Substitutions in a minibinder against Immunity protein 30

The target is Immunity protein 30 from Proteiniclasticum, possibly a single domain of it.

Target sequence: MITVKDFFTYDSEVFLSGTEVYETLTVDSILNFDIELGKEGQEGSIIYFKIYYNILCLEKDFDKNKNEIGYLYHLLGYYTGMFYHPANGKDIGLSFLKKALTITNDDTVLKEIMVTITMLEGYP

Starting minibinder sequence: MSKLQRDLLEIGERRHRAYEKFKRSGREEYPDDPEARRAYERFLEMSLLIPYQRLLRFIATLQ

In silico complex, binder last:
Amino acid sequence: MITVKDFFTYDSEVFLSGTEVYETLTVDSILNFDIELGKEGQEGSIIYFKIYYNILCLEKDFDKNKNEIGYLYHLLGYYTGMFYHPANGKDIGLSFLKKALTITNDDTVLKEIMVTITMLEGYP
Amino acid sequence: MSKLQRDLLEIGERRHRAYEKFKRSGREEYPDDPEARRAYERFLEMSLLIPYQRLLRFIATLQ
């Protein structure tokens, strides 16, 4: 099984596809890794970089990978908007979440996106 | 309560717990000064409450 640490290692050749996406990357696994980065004084930019790069790789065959792409855009938007601390993180995160809405037709992911958007829009 | 509302509430509770975990264990250090620490804790509590209350109001509007 590919671990979150293996995936987020900056020079790793790890690439997630199919069920590996859902098994390795979750809201909880990303949050836990971000907290560990913080304890080591490291920035969370590696998290959004690796997720976004994986999305771009999956987009080479969009029709095959559509569900994985939508799922990852949701995670990217959630992380960027709620955990990554910048002045523009909310707007950038919302942009990714809205993109996920246009891509996914998975009912569970749609519900997750609706909740995340609603809560992020309430964030001060 | 509909199944949709129940599902969204379940997700919202998970999100609320994730917010709480992140805000309390986040990259920011708590102030050493007791007065500043108490003020920061009150700020965290309000920041956690507002997004969750917005979600609850949204779910209540669903038919």
């Amino acid at each position: 099984m590919i671990t979150v640490k293996d995936f987020f290692t900056y020079d790793s050749e790890v690439f997630l596809s199919g069920t590996e996406v859902y098994e390795t990357l979750t809201v909880d696994s990303i949050l836990n890794f971000d907290i560990e980065l913080g304890k080591e004084g490291q920035e969370g930019s590696i998290i959004y970089f690796k997720i976004y790069y994986n999305i771009l790789c999956l987009e080479k065959d969009f029709d095959k990978n559509k569900n994985e792409i939508g799922y990852l855009y949701h995670l990217l938007g959630y992380y960027t908007g709620m955990f990554y601390h910048p002045a523009n993180g909310k707007d950038i995160g919302l942009s990714f979440l809205k993109k996920a809405l246009t891509i996914t037709n998975d009912d569970t992911v749609l519900k997750e996106i609706m909740v995340t958007i609603t809560m992020l829009e309430g964030y001060p | 309560m509909s199944k949709l509302q129940r599902d969204l509430l379940e997700i919202g509770e998970r999100r609320h717990r994730a917010y709480e975990k992140f805000k309390r264990s986040g990259r920011e250090e708590y102030p050493d000064d007791p007065e500043a620490r108490r003020a920061y804790e009150r700020f965290l509590e309000m920041s956690l409450l507002i997004p969750y209350q917005r979600l609850l109001r949204f779910i209540a509007t669903l038919q």

All structures and outcomes here are computed predictions, unconfirmed by experiment.

Assuming the binder takes L to Q at position 8, the complex is predicted to be less stable. In the binder's first helix, L8 rests against target K111 and V115, whereas the glutamine mutant cannot be placed reliably. A polar amide probably suits this greasy contact poorly. The starting sequence remains the working design.

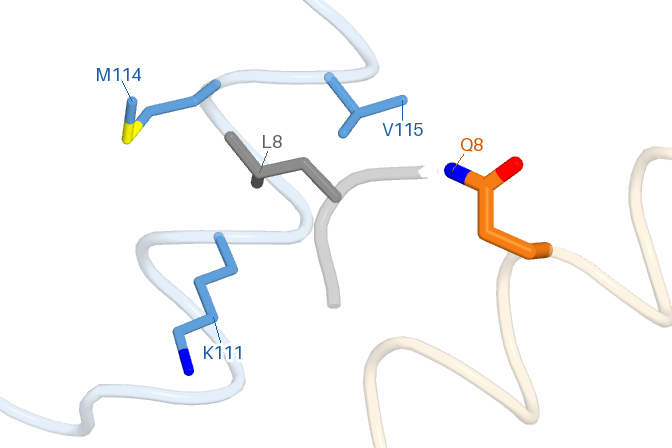
L to Q at position 8, overlaid on the earlier pose, with the old side chain gray, the new one orange and target K111, M114 and V115 blue. Dashes in these pictures mark polar contacts in a single prediction; the text follows the consensus of the predictions, so the two can differ.

In this model, A to F at position 18 appears to make the binder far better at binding. The first-helix alanine only grazes target L31, Y78 and F83, while phenylalanine lies against D28, L31 and N32, plausibly filling vacant space. The pose also shifts: among other changes, binder F22 reaches target I35 and binder R27 loses its salt bridge to target D34. This mutant becomes the working design.

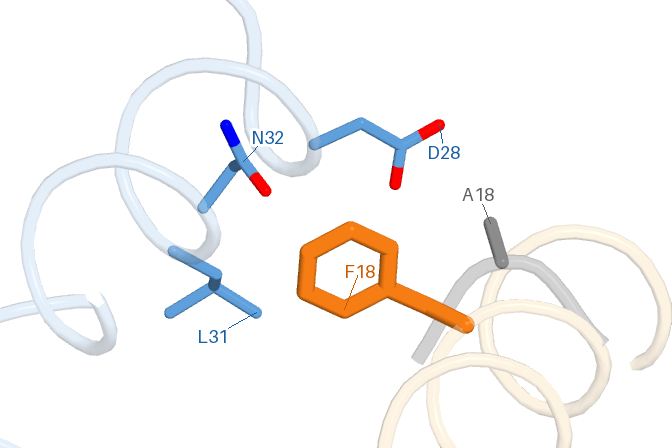
A to F at position 18 beside target D28, L31 and N32, with the old binder overlaid on the new pose.

The binder with F to T at position 58 is expected to bind about as avidly as the working design. Either side chain touches target T118 from the second helix, suggesting that this contact does not need a ring. F58 stays.

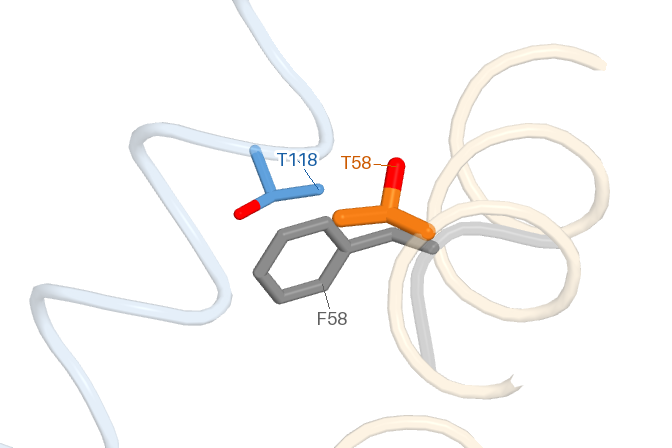
F to T at position 58 beside target T118.

I'd call R to M at position 15 a heavy loss for predicted binding. From the first helix, R15 forms a salt bridge with target E112, hydrogen bonds to the E112 backbone and T116, and leans on V115. Methionine offers length without charge or hydrogen bond donors, which may be why the mutant has no dependable placement. R15 is kept.

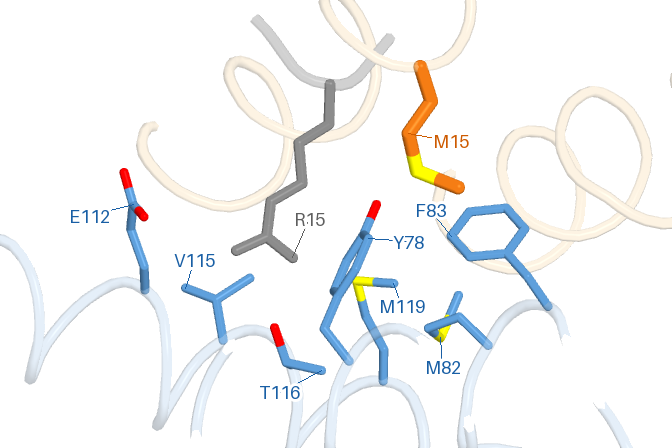
R to M at position 15 among target residues including Y78, E112, V115 and T116.

Against this target, the mutant with F to V at position 18 is a worse predicted binder than the working design. Valine still meets target L31 but misses D28 and N32. Hydrophobicity without the ring's reach seems insufficient, and F18 stays.

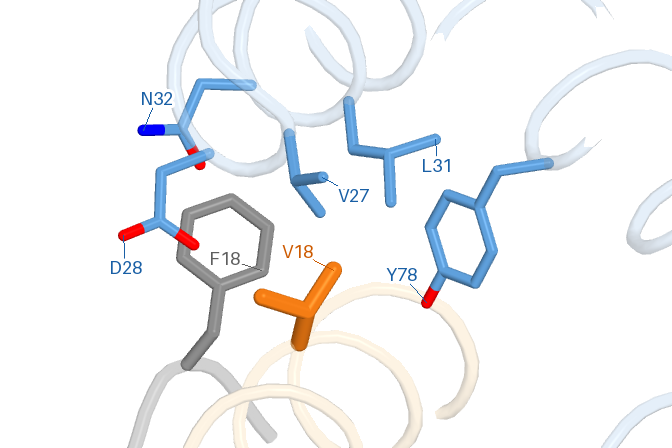
F to V at position 18 beside target V27, D28, L31, N32 and Y78.

If the binder acquires R to S at position 15, the modelled complex becomes far less stable. No trustworthy pose emerges. Serine can hydrogen bond, but it is uncharged and presumably too short to span target E112 and T116 as arginine does. The working design is unchanged.

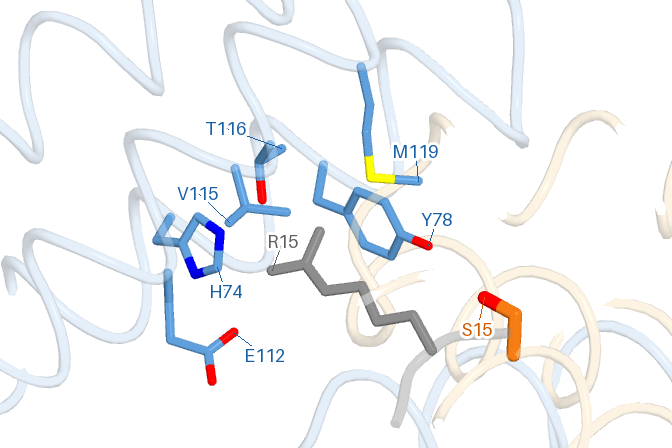
R to S at position 15, overlaid on the earlier pose, near target H74, E112 and T116.

As modelled, D to N at position 7 leaves the binder worse at binding. D7, in the first helix, sits against target K111 and forms a salt bridge with it, while asparagine scarcely reaches that lysine. The side chains are similar in size, so the missing charge is the likely cause. D7 is retained.

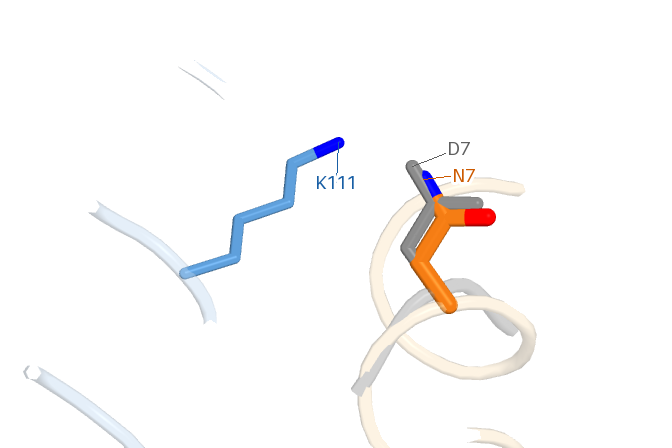
D to N at position 7 beside target K111.

The binder with M to R at position 46 and R to Q at position 54 is predicted to bind more avidly than the working design. Both sites are in the second helix. R46 touches target P124 as methionine does. Q54 stays against target G122 but gives up arginine's hydrogen bonds to the M119 and G122 backbone. These contacts do not explain the gain, and this mutant alone cannot assign it to either substitution. Both enter the working design.

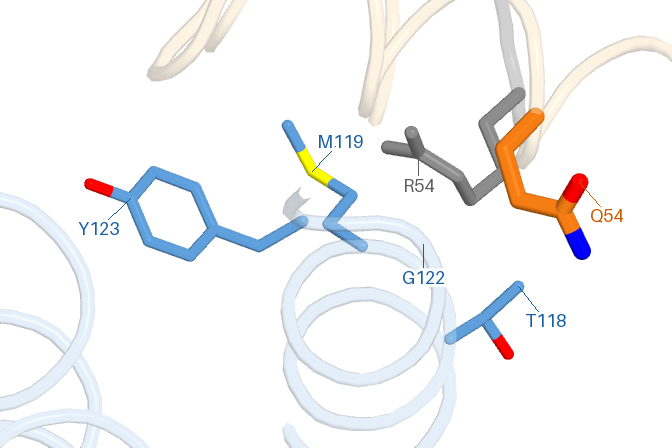
R to Q at position 54 beside target T118, M119, G122 and Y123.

I'd rate P to I at position 51 a major setback for modelled binding. P51 nestles against target M82, M119 and Y123 from the second helix, and the mutant's position on the target is uncertain. Branched isoleucine may crowd this spot or alter a helix shape that proline supports. P51 stays.

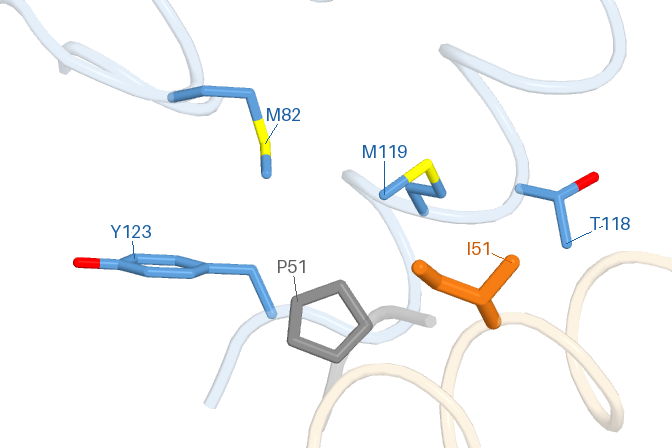
P to I at position 51, overlaid on the earlier pose, near target M82, T118, M119 and Y123.

For this target, the mutant with E to L at position 29 is computed to be a far worse binder than the working design. E29, in the first helix, has no consistent target partner, whereas leucine touches target K39. That added contact does not account for the drop. Leucine is not adopted.

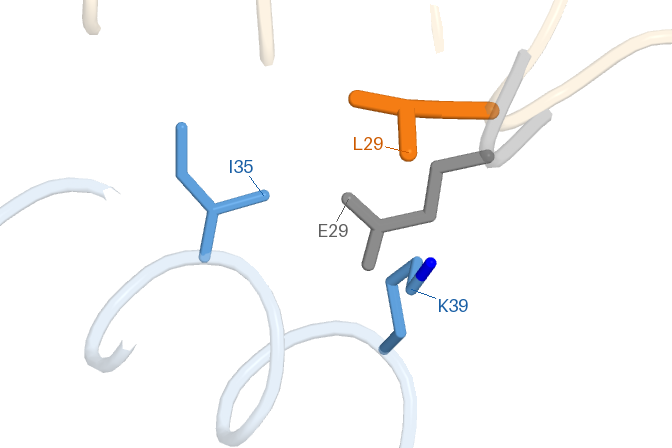
E to L at position 29 beside target I35 and K39, with the old binder overlaid on the new pose.

Assuming the binder acquires E to R at position 29, the complex is expected to be more stable. Arginine settles against target G38, where glutamate makes no lasting contact. Given the leucine result, contact alone seems insufficient. A long side chain that reaches the surface while keeping a water-friendly tip may suit this site better. R29 joins the working design.

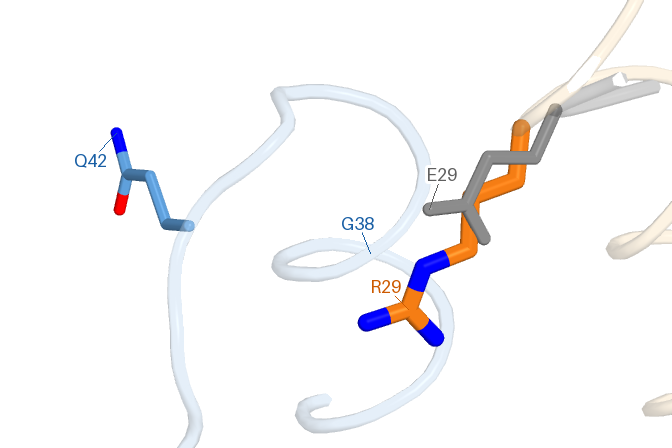
E to R at position 29 beside target G38 and Q42.

In this model, F to Y at position 18 appears to weaken binding. Phenylalanine now covers target D28, L31, N32 and I35. Tyrosine keeps D28 and L31 and hydrogen bonds to the D28 backbone, but loses N32 and I35. The new bond apparently fails to repay the lost packing, and F18 remains.

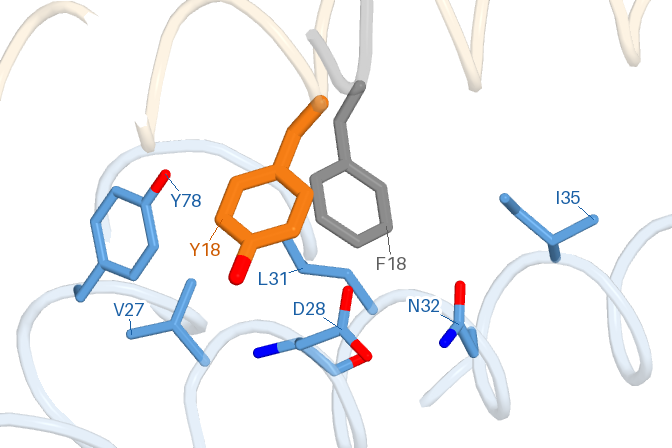
F to Y at position 18 among target residues including D28, L31, N32 and I35.

The binder with Q to R at position 54 is predicted to bind about as avidly as the working design. Restoring arginine keeps the contact with target G122 and recovers a hydrogen bond to the M119 backbone, without evident benefit. This suggests that R46 supplies the gain in the earlier paired mutant, although R29 has since been added. Q54 is kept.

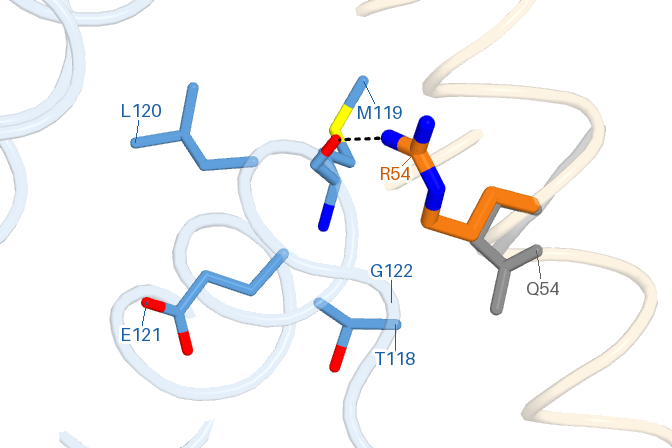
Q to R at position 54 beside target T118 through G122.

I'd call P to M at position 51 a loss for predicted binding. Methionine meets target M82, M119 and Y123 just as proline does. Elsewhere, binder Y19 gains target M82 and F83, while binder F18 loses target I35. Flexible methionine may fit more easily than isoleucine, yet neither seems to seat the helix as compact proline does. P51 remains.

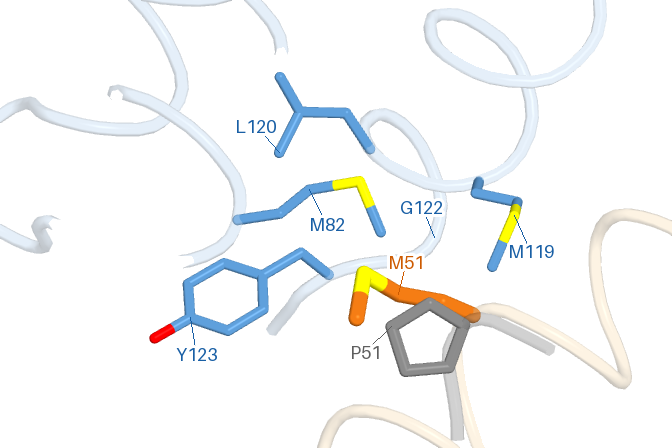
P to M at position 51 among target residues including M82, M119 and Y123.

Against this target, the mutant with R to G at position 15 is a far worse predicted binder than the working design. Glycine keeps none of arginine's contacts with target Y78, E112, V115 and T116, and binder L8 also parts from target K111, M114 and V115. Gains elsewhere, including a hydrogen bond from binder Y52 to target Y78, apparently cannot compensate. Glycine may also loosen the helix. R15 stays.

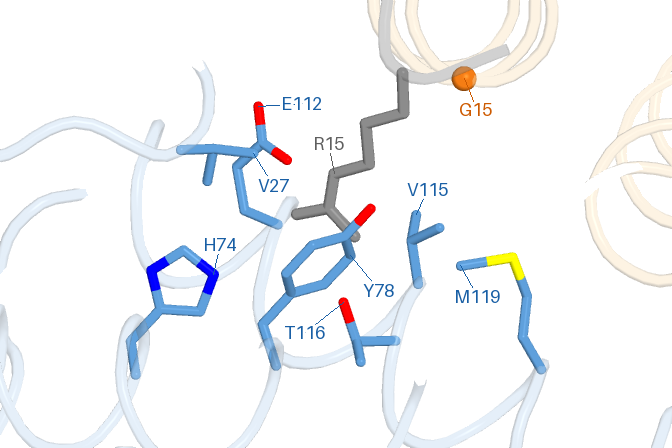
R to G at position 15 among target residues including Y78, E112, V115 and T116.

If the binder takes D to R at position 7, the computed complex is far less stable. The mutant has no reliable pose. Aspartate's salt bridge to target K111 probably gives way to repulsion between positive charges, which would explain a larger penalty than with neutral asparagine. D7 is kept.

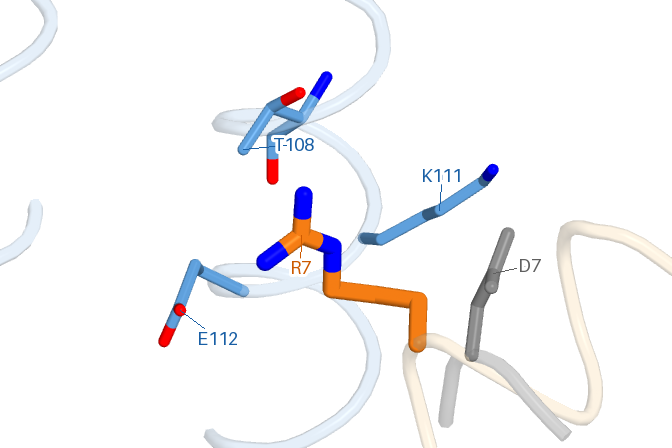
D to R at position 7, overlaid on the earlier pose, near target T108, K111 and E112.

The best design of the series carries A to F at position 18, E to R at position 29, M to R at position 46 and R to Q at position 54. Its predicted binding is far better than that of the start, and its interface is modelled with confidence.

Final minibinder sequence: MSKLQRDLLEIGERRHRFYEKFKRSGRERYPDDPEARRAYERFLERSLLIPYQQLLRFIATLQ

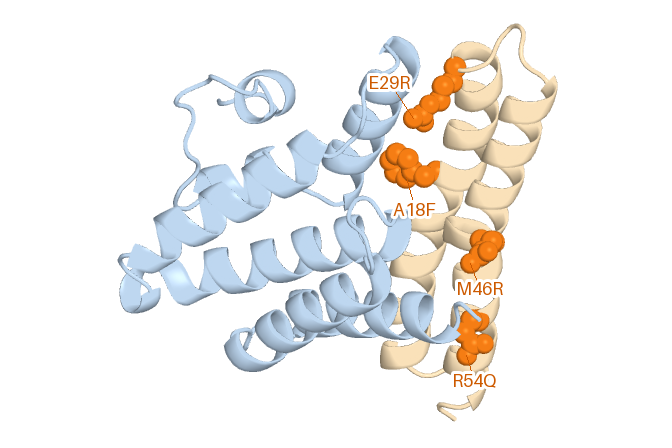
The whole final complex, with the target pale blue, the binder pale orange and side chains that differ from the start as orange spheres.

The predictions favor a first helix that pairs charges with the target and covers its greasy surface. That means aspartate at binder position 7 for target K111, and arginine at 15 for target E112 and T116. It also means leucine at 8 against target K111, M114 and V115, and phenylalanine at 18 across target D28, L31, N32 and I35. At binder position 29, near target G38, arginine is the best residue tried.

In the second helix, they favor proline at 51 against target M82, M119 and Y123, and probably arginine at 46, which lies against target Y123 in the final complex. Position 54 accepts glutamine or arginine, and 58 accepts phenylalanine or threonine. Binder I11, F22 and L55 also line the interface but are untested. The predictions argue against neutralizing or reversing the charge at 7, placing a polar residue at 8, removing the arginine at 15, shrinking or hydroxylating the side chain at 18, putting leucine at 29 and swapping proline at 51 for a bulkier hydrophobic residue.